# Nanobody variants against a Vitis ADP-ribosyl cyclase

The target is the ADP-ribosyl cyclase/cyclic ADP-ribose hydrolase from Vitis.

Target sequence: MSLRNAQTASSSSSSSSNSTFSPGYNFDIFLSFRGEDTRRKFTDHLYTALVGKGICTFRDDEKLERGEIIDQNLLQAIEESRFFIVIFSKNYANSESCLNELVKIMECTARGGKAFPIFYHVDPSEVEKQSGKYGEAFAVYENNANLEREQIQKWRTALTEASKLAGYHIENQ

Starting nanobody, numbered sequentially along the chain: QLQLVESGGGLVQAGGSMRLSCAASRNVEYDLAGWHRQAPGKQRELVAKIFVFSTDYADSVKGRFTISRDNTKNTVYLQMNSLKVEDTAVYYCAALLFRRGKEYWGQGTQVTVSS

A model of the two together, with the target as the first chain:
């Protein structure tokens, strides 16, 4: 059994014109993460190291507090990525944007894409079962009349499926 | 372009310990690195993998095997404790470089656990 495939991508709104080695991929890696939890520590270090090794890495820097008009560009970046690193952190599920990214990523893995979850100070069982902090996030969504039950179920299914991938754990839980 | 060379295999009695080494021709800290094994008549299976600080293990080796890396030597290790006869296999070092998604494999090292 081989290692899971991985790829490099540089994140930038403008710089895919140099993709001479990318038949169907503009990025080697798409990073899915909760910026509040990990950006200035683990994710920045990971991103810098990947880019420094010439790995084309997409990092969604457009998680602005308002005016997030990124769904189409984000979906395209995901489809154009060879590999996905999903960093499950304490507040990952508190972001609908992260959950929507995850649904799209899991759709890509069903069609042959490769995703690698990292459980960053989070027990995989909390992700799988949506318990603990993940359970608290879903209690809020389930009490929000503006959210469709089908969408909430898509988010739960994506988390459960992603938690079953062979993943990586960082530090003591 | 990446070269992986395993060493440290051999004969060991059940209950014993052994450390395998995989010397890489360059740093693989930010790539997927790991150990696989193939027992006679079986398919090759993942044993352990490492990425940055994160590790993962096959259920059959959890608590007995430890993967680690020394970035100053570009070397990935597999510490195998409490060895069992069923751990007998050829052990392969492998790496998946995220750049362009290329897999590289060592030639393997035999581990034989006698009862």

All structures and changes in binding are computed predictions, not measurements.

## 1. Tryptophan at 55

With tryptophan in place of Thr55 in the binder's CDR2, predicted binding is stronger than for the starting design. Threonine only grazes target Gly167, Tyr168 and His169, whereas tryptophan lies against Glu171 and its backbone hydrogen-bonds to that of His169. Binder Lys49 also gains a hydrogen bond to the target's Gly167 backbone. This design becomes the template, the running best on which further mutations are made.

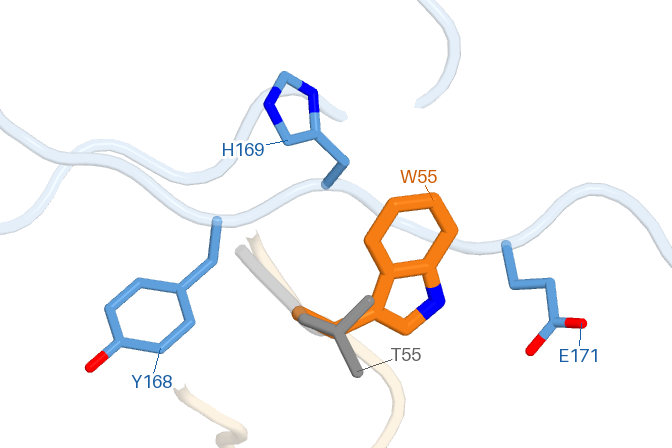
Tryptophan (orange) in place of binder Thr55 (gray), with target Tyr168, His169 and Glu171 in blue. Only one of the repeated predictions is pictured each time, with dashes for its possible hydrogen bonds; the discussion ignores those that don't recur across predictions.

## 2. Arginine at 54, threonine at 99

Arginine in place of Ser54 in CDR2 and threonine in place of Arg99 in CDR3 make predicted binding much weaker. In the template, the serine touches target Tyr168, His169 and Ile170, and Arg99 hydrogen-bonds to the backbone of target Gly54. The variant cannot be placed reliably, and neither mutation can be singled out.

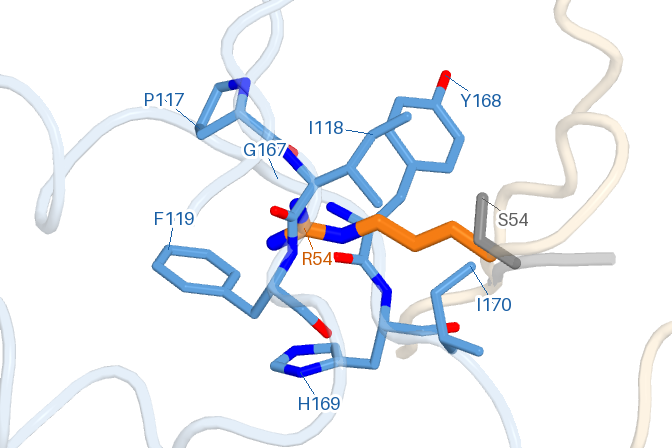
Arginine in place of binder Ser54, overlaid on the template's pose near target Ile118, Tyr168, His169 and Ile170.

## 3. Phenylalanine at 54, lysine at 55

Phenylalanine in place of Ser54 and lysine in place of Trp55, both in CDR2, strengthen predicted binding. The phenyl ring keeps serine's contacts and also reaches target Phe42, Ile118 and Tyr120, a largely hydrophobic patch. Lysine retains the backbone hydrogen bond to target His169 and the packing against Glu171, and adds a salt bridge with that glutamate. Either mutation could account for the gain, which comes despite the loss of binder Lys49's bond to target Gly167. Both carry forward in the new template.

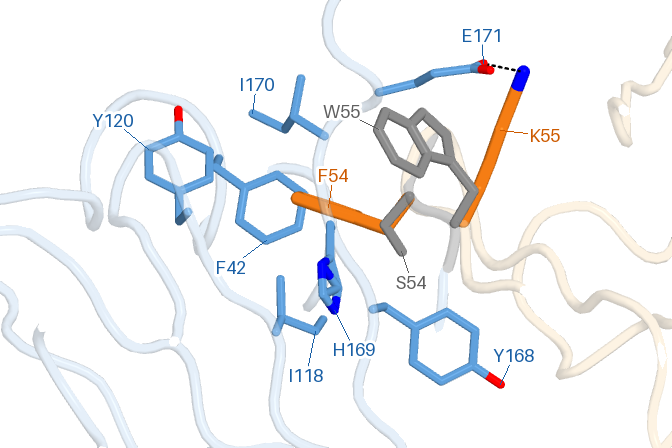
Phenylalanine and lysine in place of binder Ser54 and Trp55, with target Phe42, Ile118, Tyr120, His169 and Glu171.

## 4. Threonine at 54

Predicted binding is much weaker with threonine in place of Phe54. No dependable pose emerges, but threonine is probably too short to span the target patch from Phe42 to Ile170 as the ring does. Size alone does not explain the uncertain placement, since the earlier serine allows a defined pose.

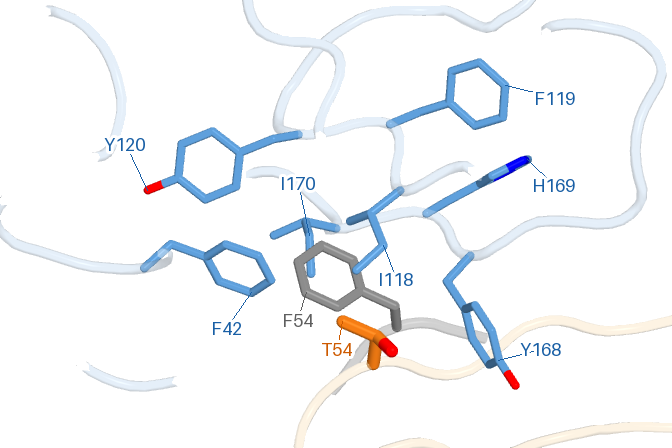
Threonine in place of binder Phe54, with target Phe42, Ile118, Tyr120 and Tyr168.

## 5. Glutamine at 96

Glutamine in place of Leu96 in CDR3 greatly weakens predicted binding. Leucine rests against Phe83 on a target strand. The variant's contacts are uncertain, but a polar amide is plausibly a poor substitute for leucine's fit against this ring.

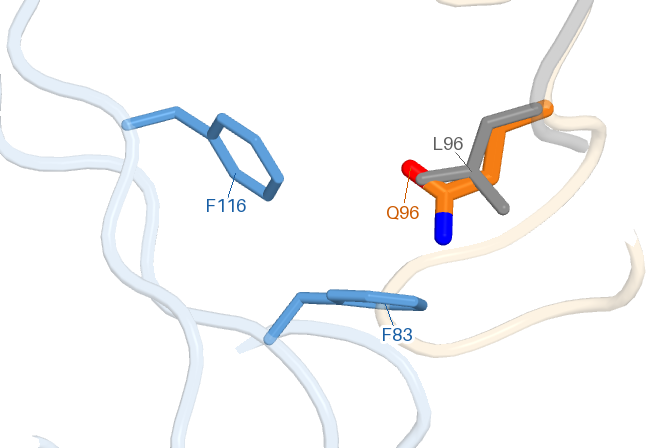
Glutamine in place of binder Leu96, laid onto the template's pose beside target Phe83 and Phe116.

## 6. Leucine at 30, asparagine at 99

This design has leucine in place of Tyr30 in CDR1 and asparagine in place of Arg99, and its predicted binding is far weaker. Tyrosine lies along the target's helical residues Leu46, Ala49 and Lys53, while arginine contacts target Gly54. With two mutations and no trustworthy pose, the loss cannot be assigned to either site.

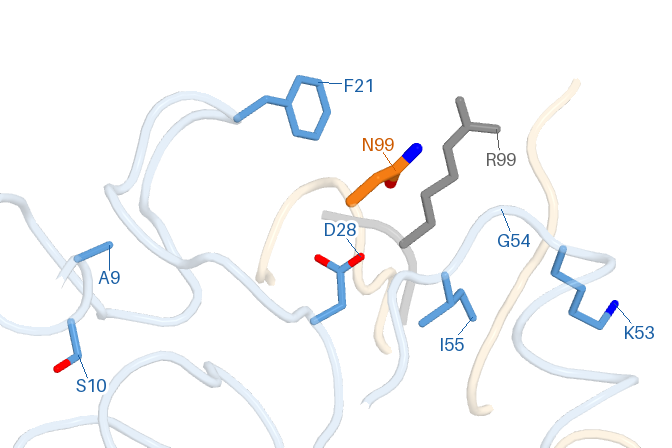
Asparagine in place of binder Arg99, with target Asp28, Lys53, Gly54 and Ile55.

## 7. Isoleucine at 54, histidine at 57

Isoleucine in place of Phe54, together with histidine in place of Tyr57 in CDR2, gives much weaker predicted binding. Isoleucine still meets target Phe42 and Tyr168 but loses Ile118, Tyr120, His169 and Ile170. Tyr57 only brushes target Glu171, and histidine makes no consistent contact.

The binder also shifts, separating its Tyr30 from target Leu46 and its Lys49 from target Ala166, although some new contacts form. The reduced packing suggests that a branched hydrophobic side chain cannot replace the ring, but histidine may contribute too.

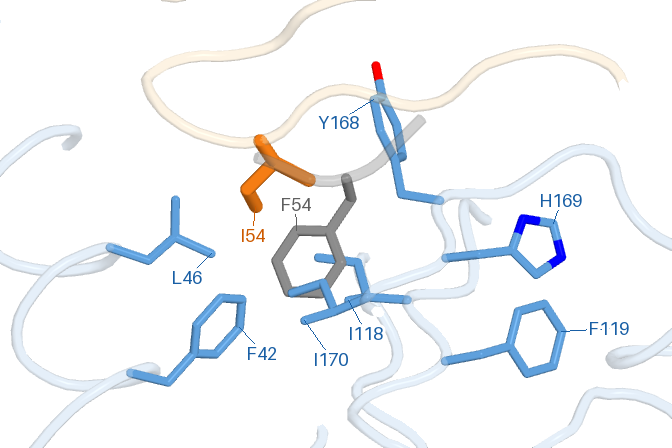
Isoleucine in place of binder Phe54, with target Phe42, Ile118, Tyr168 and Ile170.

## 8. Histidine at 49

With histidine in place of Lys49 in CDR2, predicted binding is weaker. Lysine hydrogen-bonds to the backbone of target Ala166 and lies against Ala166 and Tyr168, whereas histidine only skims Tyr168. The pose moves, so binder Phe51 loses target Ile118 and Tyr168, and binder Phe54 loses target Tyr120. Lysine's reach may therefore help keep the nearby rings seated.

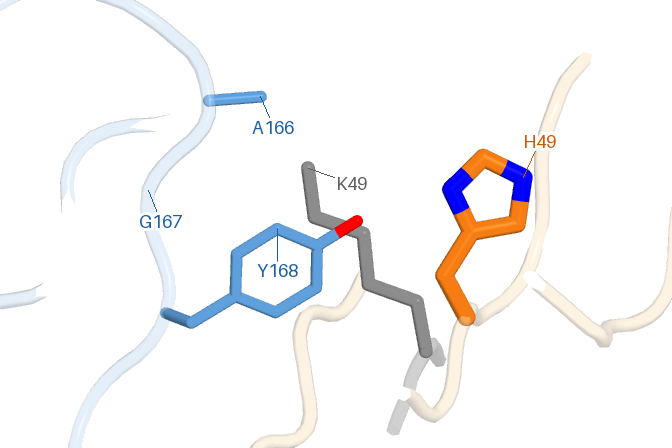
Histidine in place of binder Lys49, with target Ala166, Gly167 and Tyr168.

## 9. Valine at 99

Valine in place of Arg99 leaves predicted binding far weaker. Arginine touches Gly54 in a target loop, and the variant has no reliable placement. Because a mutation here suffices for a large loss, removing arginine may also have contributed in designs 2 and 6.

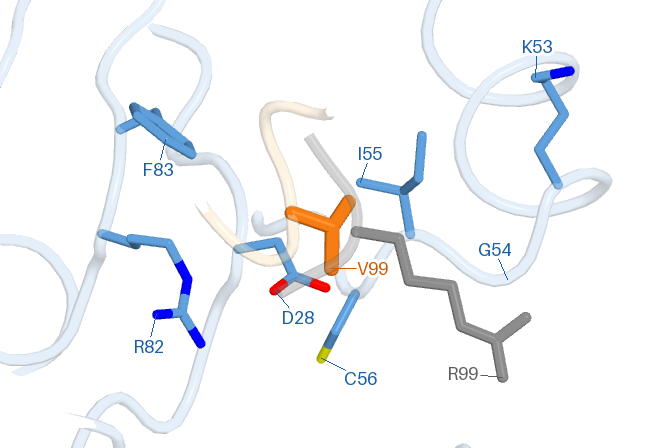
Valine in place of binder Arg99, superimposed on the template's pose near target Asp28, Gly54 and Ile55.

## 10. Asparagine at 51, arginine at 98

Much weaker predicted binding follows from asparagine in place of Phe51 in CDR2 and arginine in place of Phe98 in CDR3. In the template, Phe51 contacts target Leu46, Ile85, Ile118 and Tyr168, while Phe98 sits among target Ile29, Ile55, Phe83, Ile85 and Phe116. Polar or charged groups probably suit these nonpolar surroundings poorly, though the new pose is uncertain and the two effects are not separated.

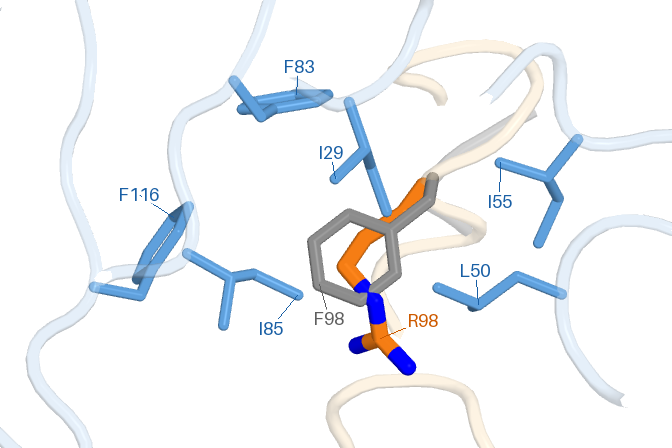
Arginine in place of binder Phe98, overlaid on the template's pose among target Ile29, Ile55, Phe83, Ile85 and Phe116.

## 11. Asparagine at 54

Asparagine in place of Phe54 makes predicted binding much weaker. The variant cannot be positioned with confidence. Like threonine, asparagine lacks the broad nonpolar face that meets target Phe42, Ile118 and Tyr120, which supports a preference for an aromatic ring here.

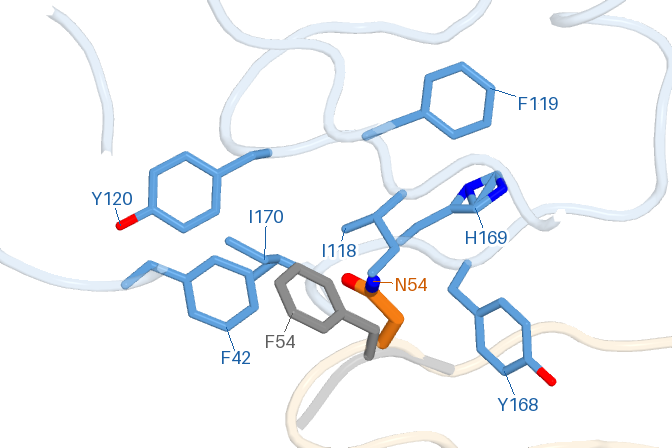
Asparagine in place of binder Phe54, laid onto the template's pose near target Phe42, Ile118, Tyr120 and Tyr168.

## 12. Glutamine at 31, phenylalanine at 96

With glutamine in place of Asp31 in CDR1 and phenylalanine in place of Leu96, predicted binding is far weaker. Aspartate has only marginal contact with target Ile55, and leucine meets target Phe83. A ring might crowd the space that leucine fills, but no credible pose confirms this, and the loss of aspartate could equally be responsible.

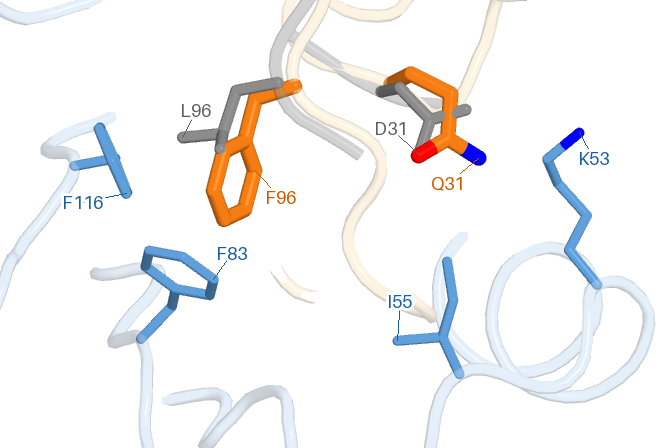
Phenylalanine and glutamine in place of binder Leu96 and Asp31, overlaid on the template's pose with target Lys53, Ile55, Phe83 and Phe116.

## 13. Histidine at 56, leucine at 101

Histidine in place of Asp56 in CDR2 and leucine in place of Gly101 in CDR3 sharply weaken predicted binding. Aspartate lies against target Gly167, and glycine grazes target Arg82 and Phe83. These light contacts do not explain the result, and the variant's position is unresolved. Lost charge or altered loop geometry could be involved.

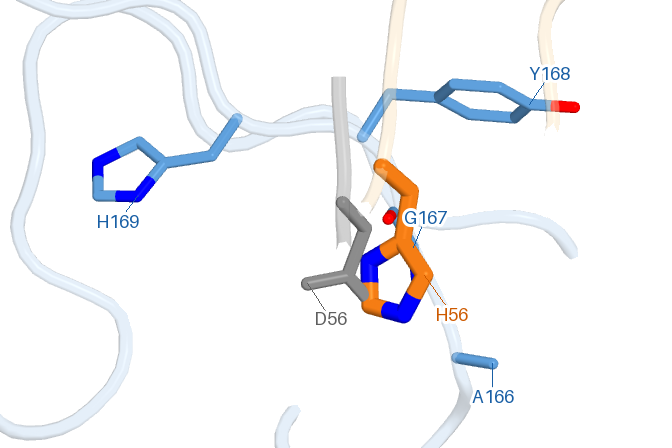
Histidine in place of binder Asp56, with target Ala166, Gly167, Tyr168 and His169.

## 14. Phenylalanine at 99

Phenylalanine in place of Arg99 yields much weaker predicted binding. No reliable pose shows what becomes of the contact with target Gly54. Since neither a large ring nor the smaller valine substitutes for arginine, its charge or hydrogen bonding may matter more than its bulk.

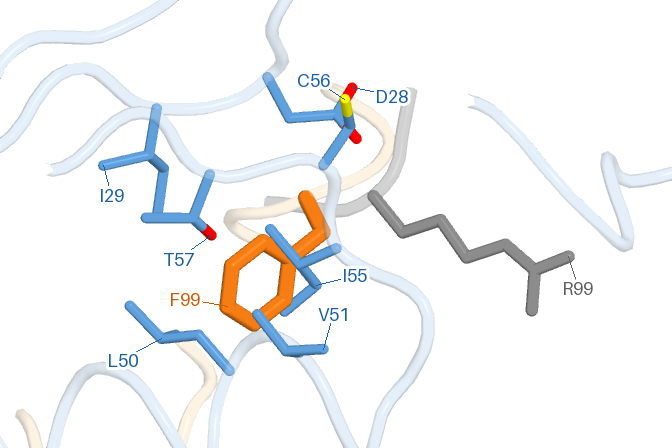
Phenylalanine in place of binder Arg99, superimposed on the template's pose near target Asp28, Ile29, Ile55 and Cys56.

## 15. Glycine at 51

With glycine in place of Phe51, predicted binding is far weaker. The mutation removes the ring that touches target Leu46, Ile85, Ile118 and Tyr168, and the binder's placement becomes uncertain. An unfilled hydrophobic site and a more flexible CDR2 are both plausible causes.

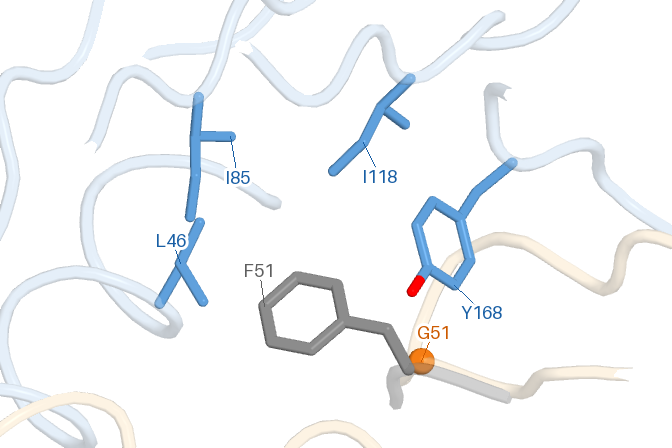
Glycine in place of binder Phe51, laid onto the template's pose with target Leu46, Ile85, Ile118 and Tyr168.

## 16. Isoleucine at 49, tyrosine at 98

Combining isoleucine in place of Lys49 with tyrosine in place of Phe98 greatly weakens predicted binding. Isoleucine's side chain cannot make lysine's hydrogen bond to target Ala166, and tyrosine would bring a hydroxyl to the nonpolar site around target Phe83 and Phe116. Either could be costly, and no dependable pose distinguishes them.

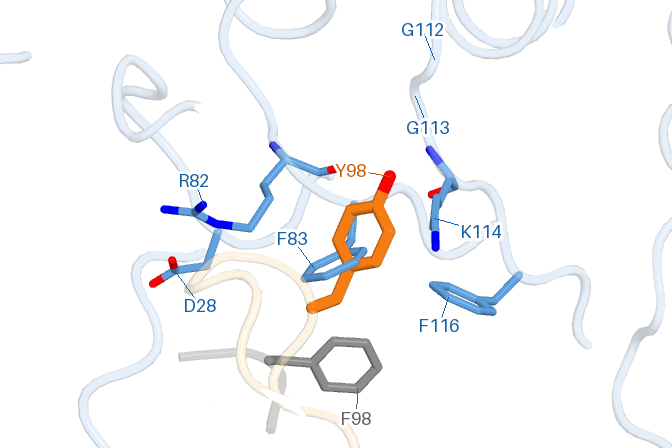
Tyrosine in place of binder Phe98, overlaid on the template's pose near target Asp28, Arg82, Phe83 and Phe116.

## 17. Serine at 31

Serine in place of Asp31 results in much weaker predicted binding. The variant has no well-defined pose, and aspartate's glancing contact with target Ile55 does not explain so large an effect. Aspartate may act indirectly, perhaps by shaping CDR1, so design 12 cannot be read as a test of position 96 alone.

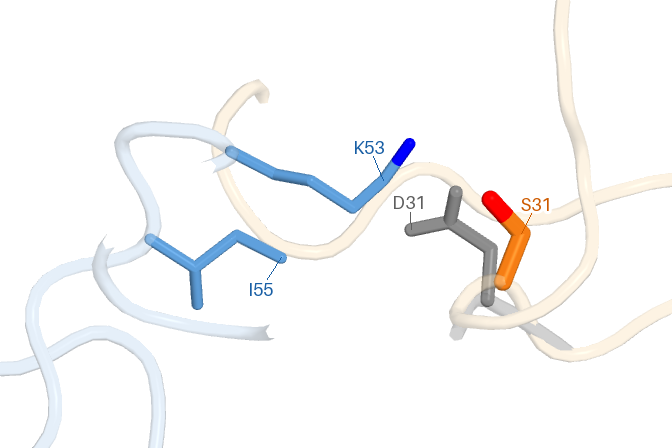
Serine in place of binder Asp31, superimposed on the template's pose beside target Lys53 and Ile55.

## 18. Aspartate at 100

With aspartate in place of Arg100 in CDR3, predicted binding is stronger than for the template, still design 3. The residue's backbone hydrogen bond switches from target Asp28 to target Arg82. A negative charge may be more welcome near Arg82, although no salt bridge is modelled. The mutation is kept.

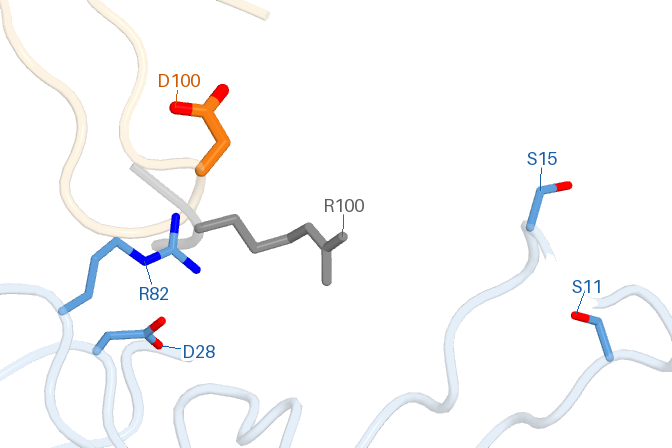
Aspartate in place of binder Arg100, with target Ser11, Ser15, Asp28 and Arg82.

## Final design

Design 18 is the best of the series, with predicted binding much stronger than at the start and a confidently modelled interface. It carries phenylalanine in place of Ser54, lysine in place of Thr55 and aspartate in place of Arg100.

Final sequence: QLQLVESGGGLVQAGGSMRLSCAASRNVEYDLAGWHRQAPGKQRELVAKIFVFFKDYADSVKGRFTISRDNTKNTVYLQMNSLKVEDTAVYYCAALLFRDGKEYWGQGTQVTVSS

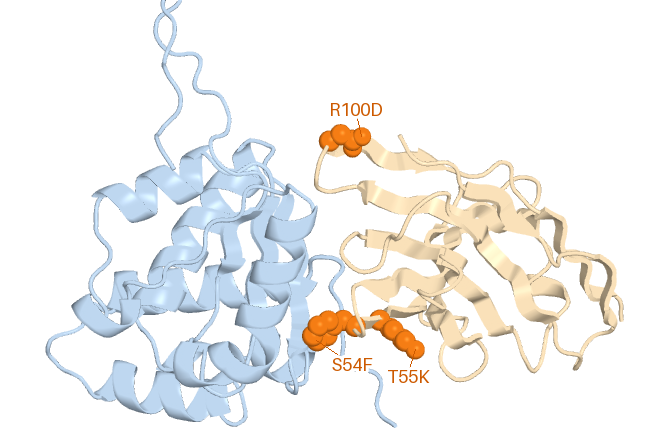
The final complex, with the target in pale blue, the binder in pale orange and the side chains that differ from the start as orange spheres.

## What the target wants from a binder

The predictions favor aromatic and aliphatic side chains across the target's hydrophobic helix and strand surface. Binder Phe51 and Phe54 cover the region around target Ile118 and Tyr168, while binder Leu96 and Phe98 cover target Phe83 and Phe116. The binder's Tyr30, Leu32 and Phe53 extend this packing, though they, like Phe98, are not tested individually.

Around this core, the favored polar residues are Lys49, which reaches the target's Ala166 backbone, Lys55, which pairs with target His169 and Glu171, and Asp100 near target Arg82. Binder Asp56 adds a hydrogen bond to target His169 in the final model.

The predictions argue against small or polar replacements for the rings at binder positions 51 and 54, a polar amide at 96 and histidine at 49. They also favor keeping Asp31 and Arg99, whose sparse contacts do not make them safe to replace.